# Reading a nanobody interface with a 2Fe-2S cluster-binding protein

The target is a 2Fe-2S iron-sulfur cluster-binding protein from Hyphomicrobiales, or possibly one domain of it: MSISSVSSRRRRSIDPDTKPFTLSLARSGAEIQVRAGQTMLAALQEGGIDIATSCCGGICGACKVGWIEGKPVHRDRILSPYERERYLMVCVAGSDAERLVLDL

The starting binder is a nanobody (VHH): QVQLQESGGGLVQPGGSLRLSCAASGTSSSSRAAGWYRQAPGKERELVASINSAGRTNYAESVEGRFTISRDNVKNTLYLQMNSLKPEDTAMYYCRDFRSGSWGQGTQVTVSS

Structure prediction before any mutation:
Amino acid sequence: MSISSVSSRRRRSIDPDTKPFTLSLARSGAEIQVRAGQTMLAALQEGGIDIATSCCGGICGACKVGWIEGKPVHRDRILSPYERERYLMVCVAGSDAERLVLDL
Amino acid sequence: QVQLQESGGGLVQPGGSLRLSCAASGTSSSSRAAGWYRQAPGKERELVASINSAGRTNYAESVEGRFTISRDNVKNTLYLQMNSLKPEDTAMYYCRDFRSGSWGQGTQVTVSS
């Protein structure tokens, strides 16, 4: 298994946010189900939501979306701790809560 | 389960003001993420104002500077102060609790000369 330059944390093939959760889109009022193992980006695209993408790996910033309420799990490499209070990268982020409210 | 009840709607002349209230029951007194939506006849429901757990507010462009969302965590009540009302603000207004996804019944606002 490949790990980053810090070997003390090993990424598991299954982690807590592989459970399904609901994306609540605050602007439209729509709700989108994110299946176990599905990315937020994939779920949004299935729901017809157009999200800018580039690298899809959490390093370019193209999939940055505001979040309003929830417990996001951040997996990007570019947002500061301050930015993560307001934004997440939908291509890689997950949720520790059953509902995550996005500024969409 | 959260139950929401809106009040404060009514008939008002253009340029007037109303304050909407949304009382919540079945919740704790902690800060809640919530929003106000409106639906005019023949249109889809739209978000007009929101407030998150940290107190950050957001507004639709059409109401920015005229409407103010606030809450009272002790009374478990969400407010929408609506100033400088226009005929296009005529709609049924709903509050929504973002955590539960629950909606209120709505309160009618009619702005007519």

The site on the target combines strand residues S24, G29, E31, R99 and V101, loop residues A26, R27, S28, W67, I68, E69 and D103, and R86 in a helix. Residues are numbered sequentially along each chain, without an antibody numbering scheme, and both chains have an R99.

All structures and binding changes here come from a model's assessment of each complex, not from measurement. Each mutant is compared with its parent, the best design up to that point.

## G101E

The swap G101E, in CDR3, is predicted to be neutral. The glycine only grazes target E31 and R99. Glutamate rests against target R99 and forms a salt bridge with it, but also brings a negative charge near target E31. Attraction and repulsion may cancel. The starting design remains the parent.

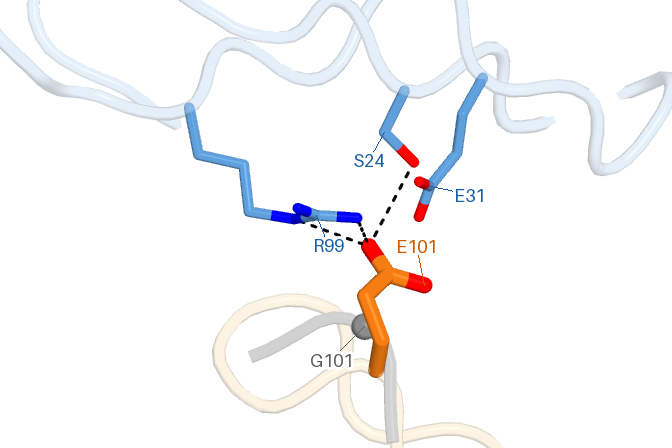
G101E near target S24, E31 and R99, with the old side chain in gray, the new one in orange and target residues in blue. Each close-up shows one of several predicted models, with close polar atoms joined by dashes; the text goes by what most predictions agree on, which may be fewer bonds.

## N52K

In CDR2, N52K is predicted to be harmless but no improvement, so it is not kept. Both side chains lie against target I68, while the hydrogen bond shifts from the backbone of target I68 to that of W67. Binder L47, F98 and W103 gain contacts, and binder S53 loses its backbone hydrogen bond to target E69. Extra contacts need not add up to a better design.

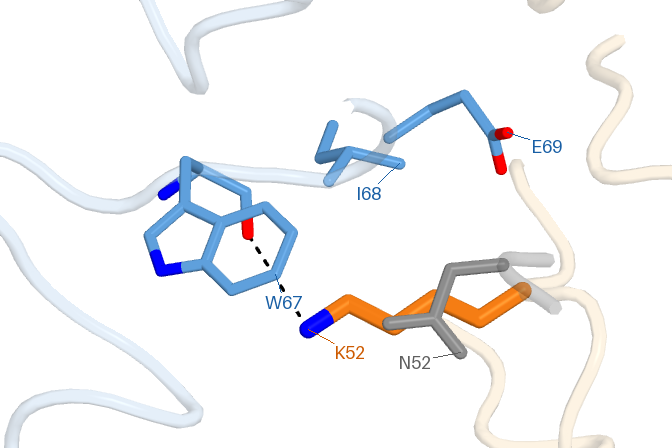
N52K beside target W67, I68 and E69.

## F98D

F98D, in CDR3, is predicted to destabilize the complex severely. In the parent, the ring sits against target A26, I68 and V101, and the backbone hydrogen-bonds to target R99. The mutant cannot be placed reliably on the target. A short, charged side chain is probably a poor match for this nonpolar patch.

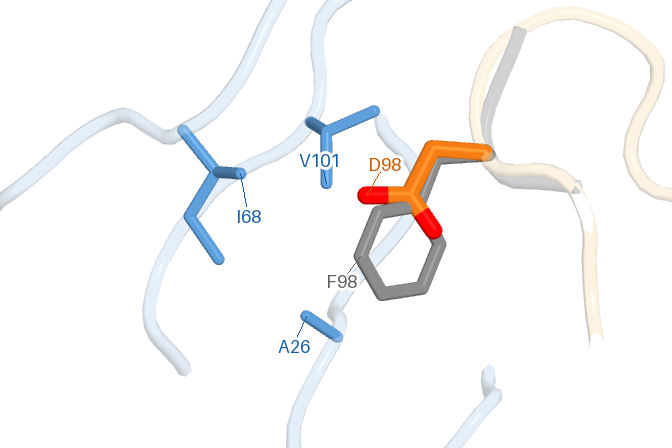
F98D laid onto the parent's pose, with target A26, I68 and V101.

## F98V

At the same position, F98V gives a poorer predicted binder, again with an uncertain binding arrangement. Valine is nonpolar, but it likely lacks the reach to span target A26, I68 and V101 as the ring does. Phenylalanine stays.

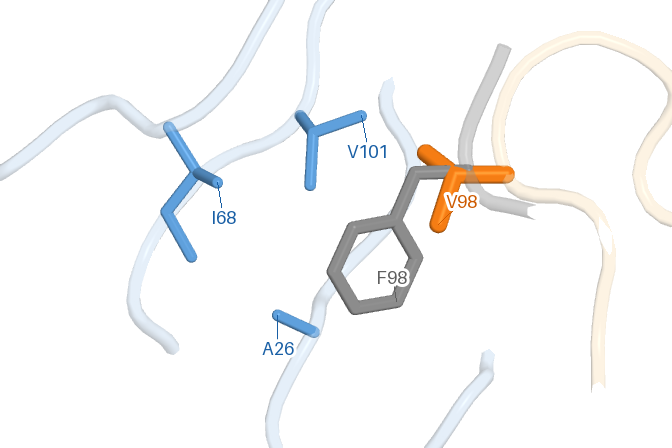
F98V with target A26, I68 and V101.

## A33M

The CDR1 swap A33M is predicted to be strongly deleterious. The alanine's methyl group lies against target E69, and with methionine no dependable complex emerges. There may be no room for a longer side chain.

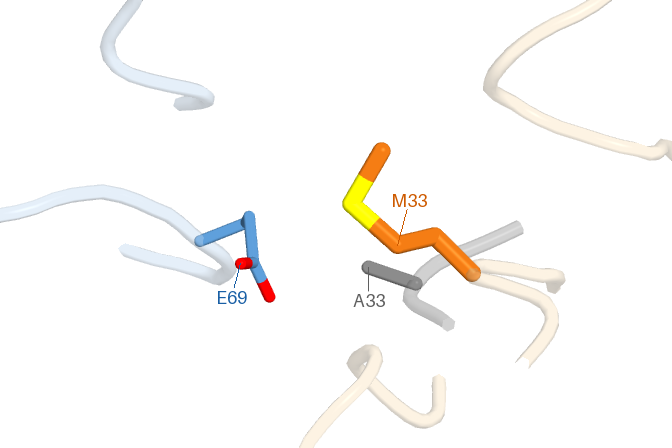
A33M next to target E69.

## N52F

N52F is predicted to be harmful. The parent's asparagine touches target I68 and hydrogen-bonds to its backbone, whereas the mutant's placement is unresolved. Asparagine and the tolerated lysine can both donate a side-chain hydrogen bond. Phenylalanine cannot, which may explain the difference.

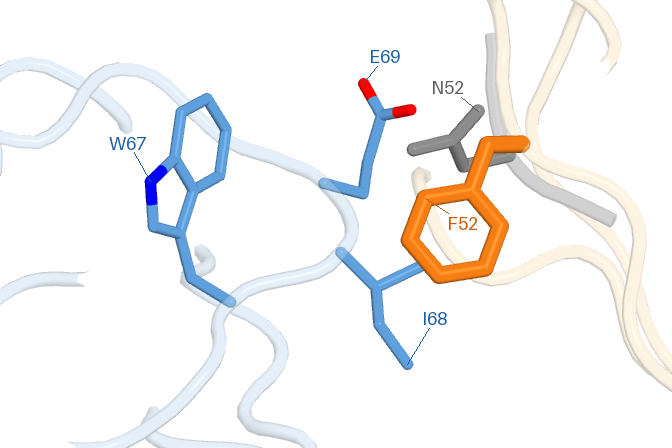
N52F alongside target W67, I68 and E69.

## S53H

S53H, in CDR2, is predicted to be beneficial. Serine hydrogen-bonds to target E69 through both backbone and side chain, while histidine only brushes target W67, I68 and E69. Binder N52 also loses its hydrogen bond to target I68. In exchange, binder F98 and R99 settle against target E69. That packing may compensate, though the contacts offer no clear explanation. This mutant becomes the parent.

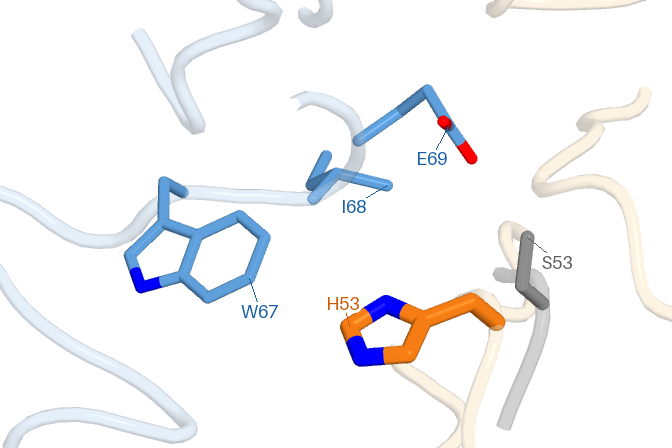
S53H with target W67, I68 and E69.

## R56Y and F98I

Pairing R56Y in CDR2 with F98I yields a far poorer predicted binder. In the parent, binder R56 lies against target R86 despite their like charges, and binder F98 covers target A26, I68, E69 and V101. The mutant has no trustworthy fit. Losing the ring is a plausible cause, but the two swaps cannot be separated.

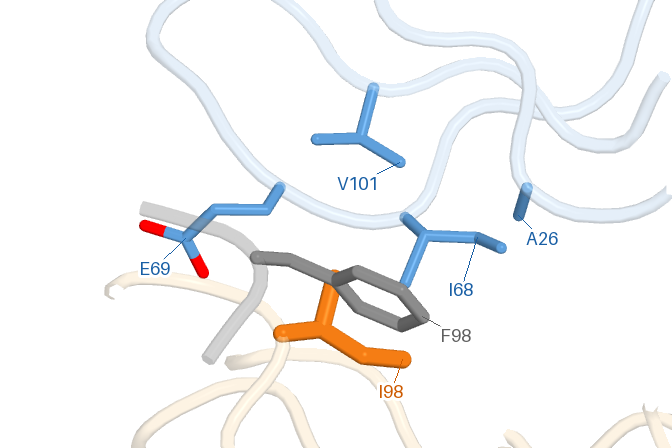
F98I among target A26, I68, E69 and V101.

## G101A

G101A is predicted to be very harmful. Glycine makes only glancing contact with target R99, yet one added methyl group leaves the complex poorly defined. The contacts do not explain this. Nor does simple crowding, since the larger glutamate is tolerated in the starting design.

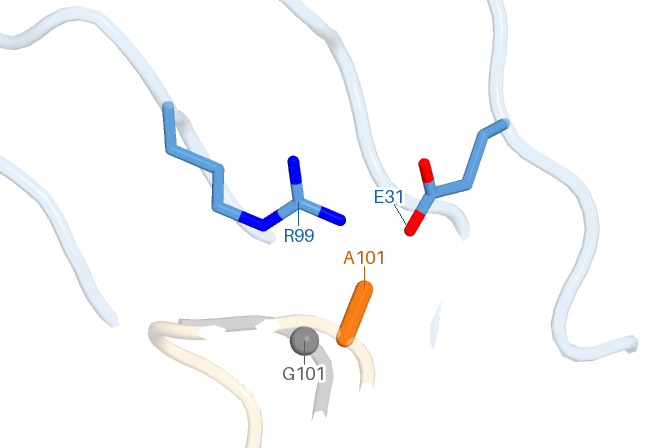
G101A near target E31 and R99.

## R56I and F98W

Together, R56I and F98W are predicted to destabilize the complex greatly. Isoleucine removes the positive charge beside target R86, and tryptophan enlarges the ring that faces the target's nonpolar patch. No convincing arrangement results. An aromatic residue at binder position 98 is thus no guarantee, although either swap could be responsible.

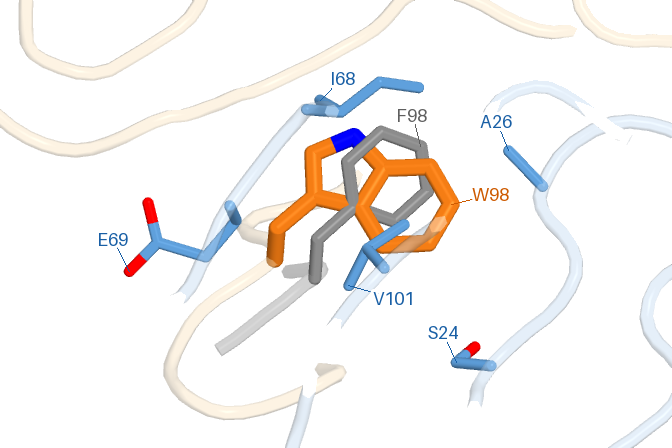
F98W with target S24, A26, I68, E69 and V101.

## S50D and N52S

The CDR2 pair S50D and N52S is predicted to be highly deleterious. In this parent, binder S50 has no consistent target contact and N52 only skims target I68, so direct contacts say little about why the mutant lacks a reliable fit. The new charge or an altered loop shape might be involved.

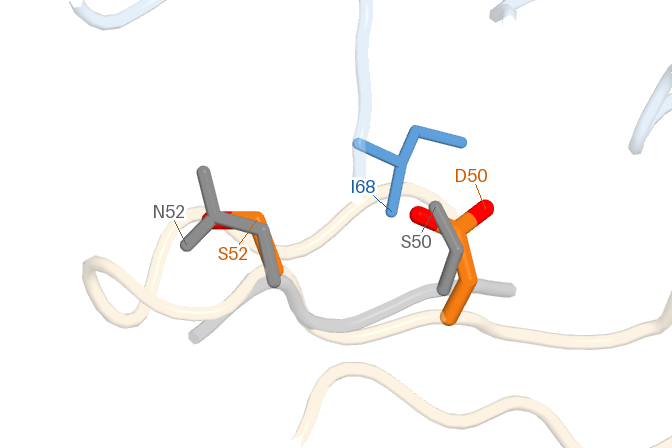
S50D and N52S with target I68.

## N52I and F98G

The mutant carrying N52I and F98G is a much poorer predicted binder, and its position on the target is uncertain. Glycine removes the whole side chain that covers target A26, I68, E69 and V101, while isoleucine replaces a polar group near target I68. The result fits the earlier losses at binder F98, without isolating that swap.

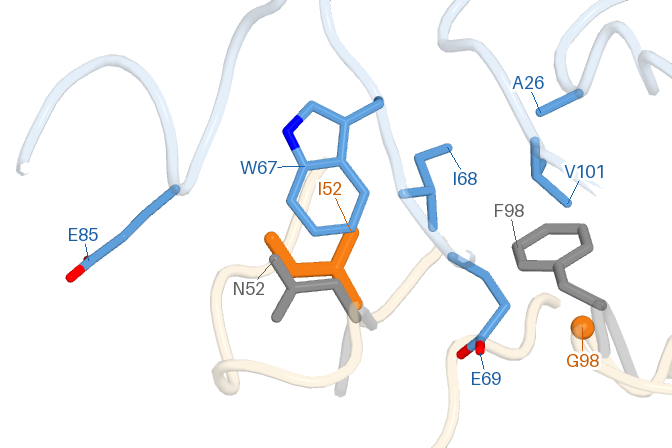
N52I and F98G laid onto the parent's pose, with target A26, W67, I68, E69, E85 and V101.

## S100W

In CDR3, S100W is predicted to be deleterious. Serine and tryptophan both make only light contact with target R99, but the neighbouring binder R99 loses its salt bridge to target E69. The bulky ring may disturb the loop while adding little packing of its own.

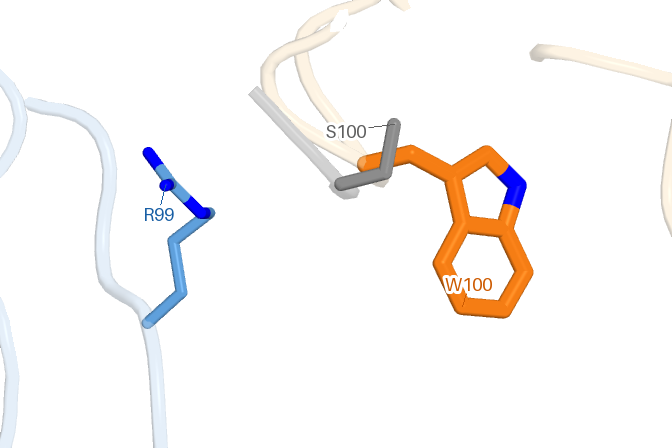
S100W beside target R99.

## G101F

G101F is predicted to destabilize the complex sharply. Where glycine hardly reaches target R99, phenylalanine presses against target S24, R99 and V101, and binder N52 gains a hydrogen bond to the backbone of target E85. However, binder R96 loses its salt bridge to target E31, along with its proximity to target R99, and binder F98 leaves target E69. The new packing seems to displace more valuable interactions.

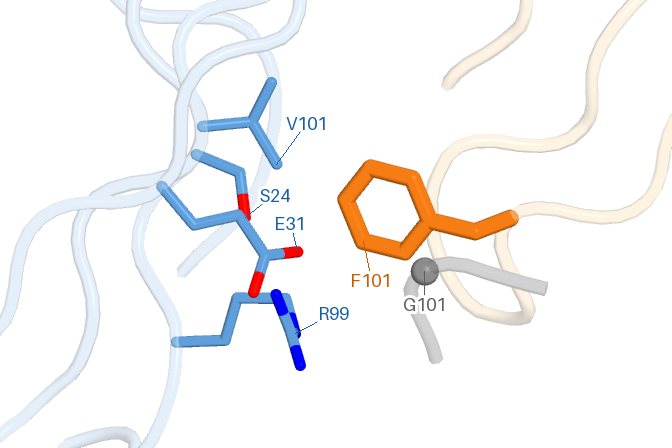
G101F with target S24, E31, R99 and V101.

## S100K

With S100K, the nanobody is a poorer predicted binder. Serine's faint contact with target R99 disappears, and binder R99 no longer rests on target E69. As with tryptophan, a large side chain here may unsettle its neighbour.

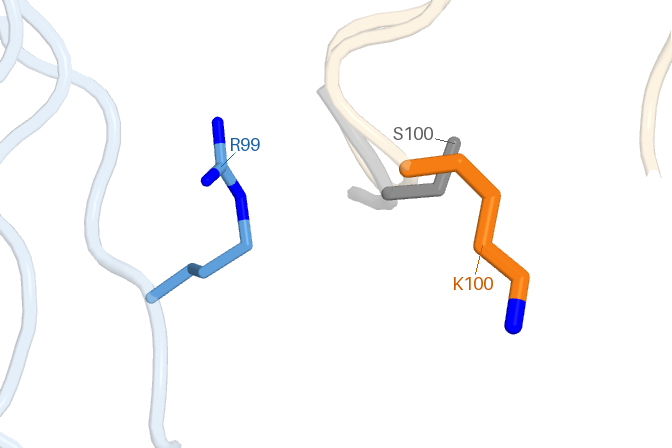
S100K and target R99.

## S100T

The conservative swap S100T is predicted to be neutral. Threonine grazes target R99 just as serine does, and binder H53 gains a backbone-to-backbone hydrogen bond with target I68. A small hydroxyl side chain appears to suit this position. The parent keeps its serine.

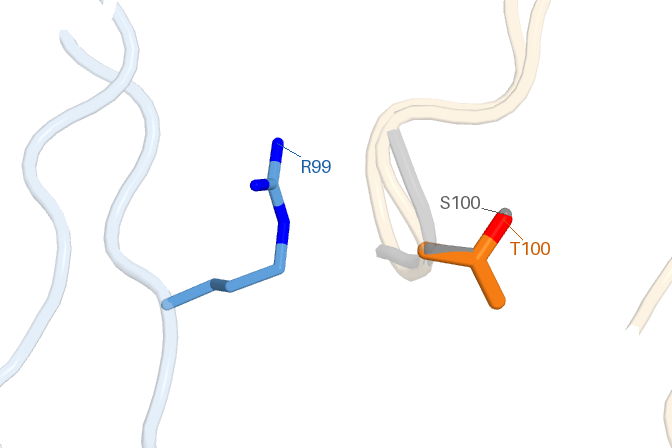
S100T near target R99.

## F98L and R99E

Combining F98L and R99E in CDR3 is predicted to be harmful. Leucine only brushes target I68, R99 and V101, in place of the ring's broad packing. Glutamate keeps the backbone hydrogen bond to target R99, but turns a salt bridge with target E69 into a meeting of like charges. Either change could outweigh the hydrogen bonds that binder N52 and H53 gain to target I68 and E69.

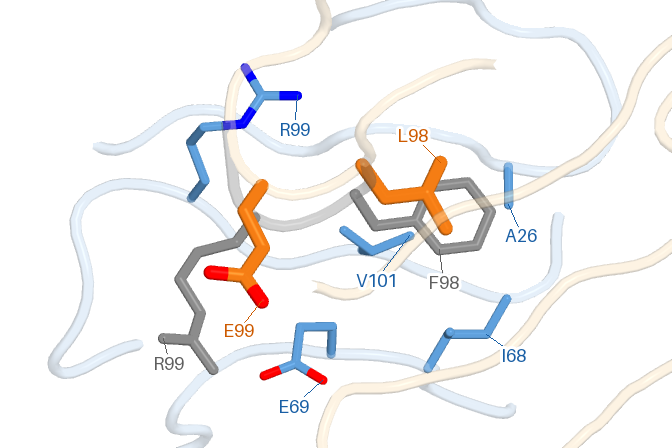
Binder swaps F98L and R99E with target A26, I68, E69, R99 and V101.

## R96E and R99Y

The CDR3 swaps R96E and R99Y are jointly predicted to be severely deleterious. The parent's two arginines form salt bridges with target E31 and E69, respectively, and without them no credible complex is found. Glutamate would likely repel target E31, and tyrosine offers target E69 no opposite charge, but each swap's share is unknown.

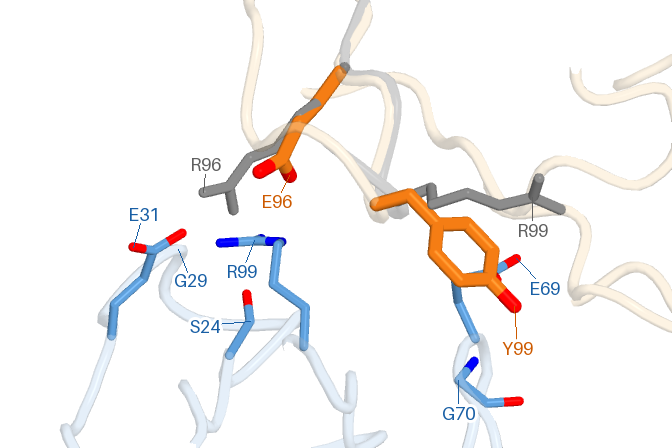
Binder swaps R96E and R99Y laid onto the parent's pose, with target S24, G29, E31, E69, G70 and R99.

## H53S and N58I

In CDR2, H53S with N58I is predicted to stabilize the complex. The restored serine recovers both hydrogen bonds to target E69, and isoleucine lies against target I68, where the old asparagine has no lasting contact. Binder N52 regains its bond to the backbone of target I68, and binder R96 engages target G29. Binder F98 gives up packing with target A26 and E69, as does binder R99 with target E69. Both swaps are carried forward.

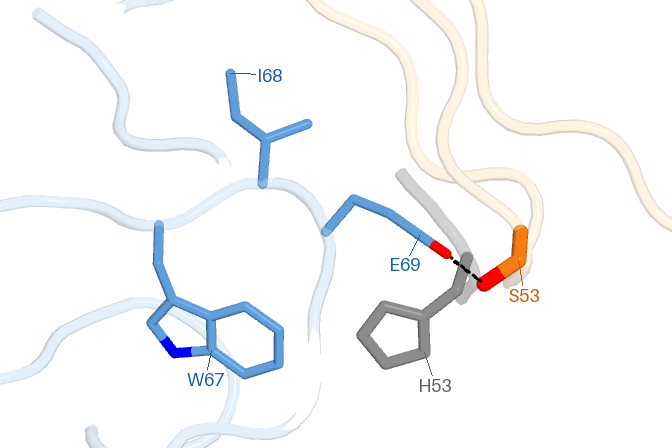
H53S with target W67, I68 and E69.

## The resulting design

The best design overall is this last mutant: QVQLQESGGGLVQPGGSLRLSCAASGTSSSSRAAGWYRQAPGKERELVASINSAGRTIYAESVEGRFTISRDNVKNTLYLQMNSLKPEDTAMYYCRDFRSGSWGQGTQVTVSS

It is a far better predicted binder than the starting design, and its interface is modelled with moderate confidence. Because position 53 is serine again, N58I is the only difference from the start, which isolates it as the source of that gain. Added nonpolar contact with target I68 is the likely reason.

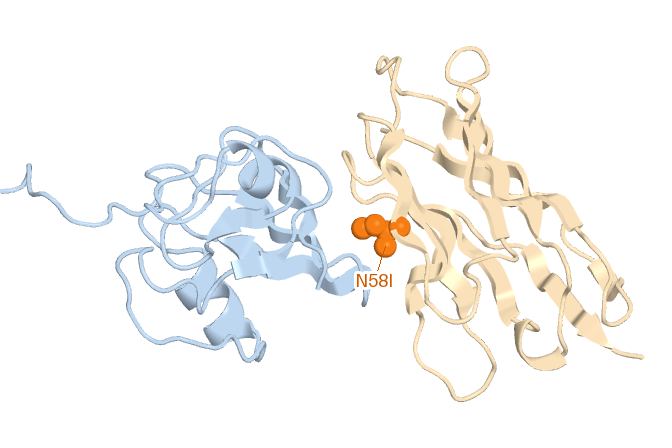
The whole final complex, with the target in pale blue, the binder in pale orange and the N58I side chain as orange spheres.

## What this target wants from a binder

The predictions favor nonpolar cover for target I68 and V101, supplied by phenylalanine at binder position 98 and isoleucine at 58. Around this core, they favor arginines at binder positions 96 and 99, paired with target E31 and E69. In CDR2, a hydrogen-bond donor at 52 suits the target backbone, and serine at 53 bonds to target E69, although histidine fares better there when 58 is asparagine. Binder framework residues Y37, L47 and W103 meet target A26, R27 and G29, but no swap tests them.

The predictions also favor keeping three binder positions small: alanine at 33, serine or threonine at 100, and glycine at 101, where glutamate is the only tolerated replacement among those tried. They argue against replacing binder F98, putting phenylalanine at 52, or gaining new packing at the expense of the salt bridges to target E31 and E69.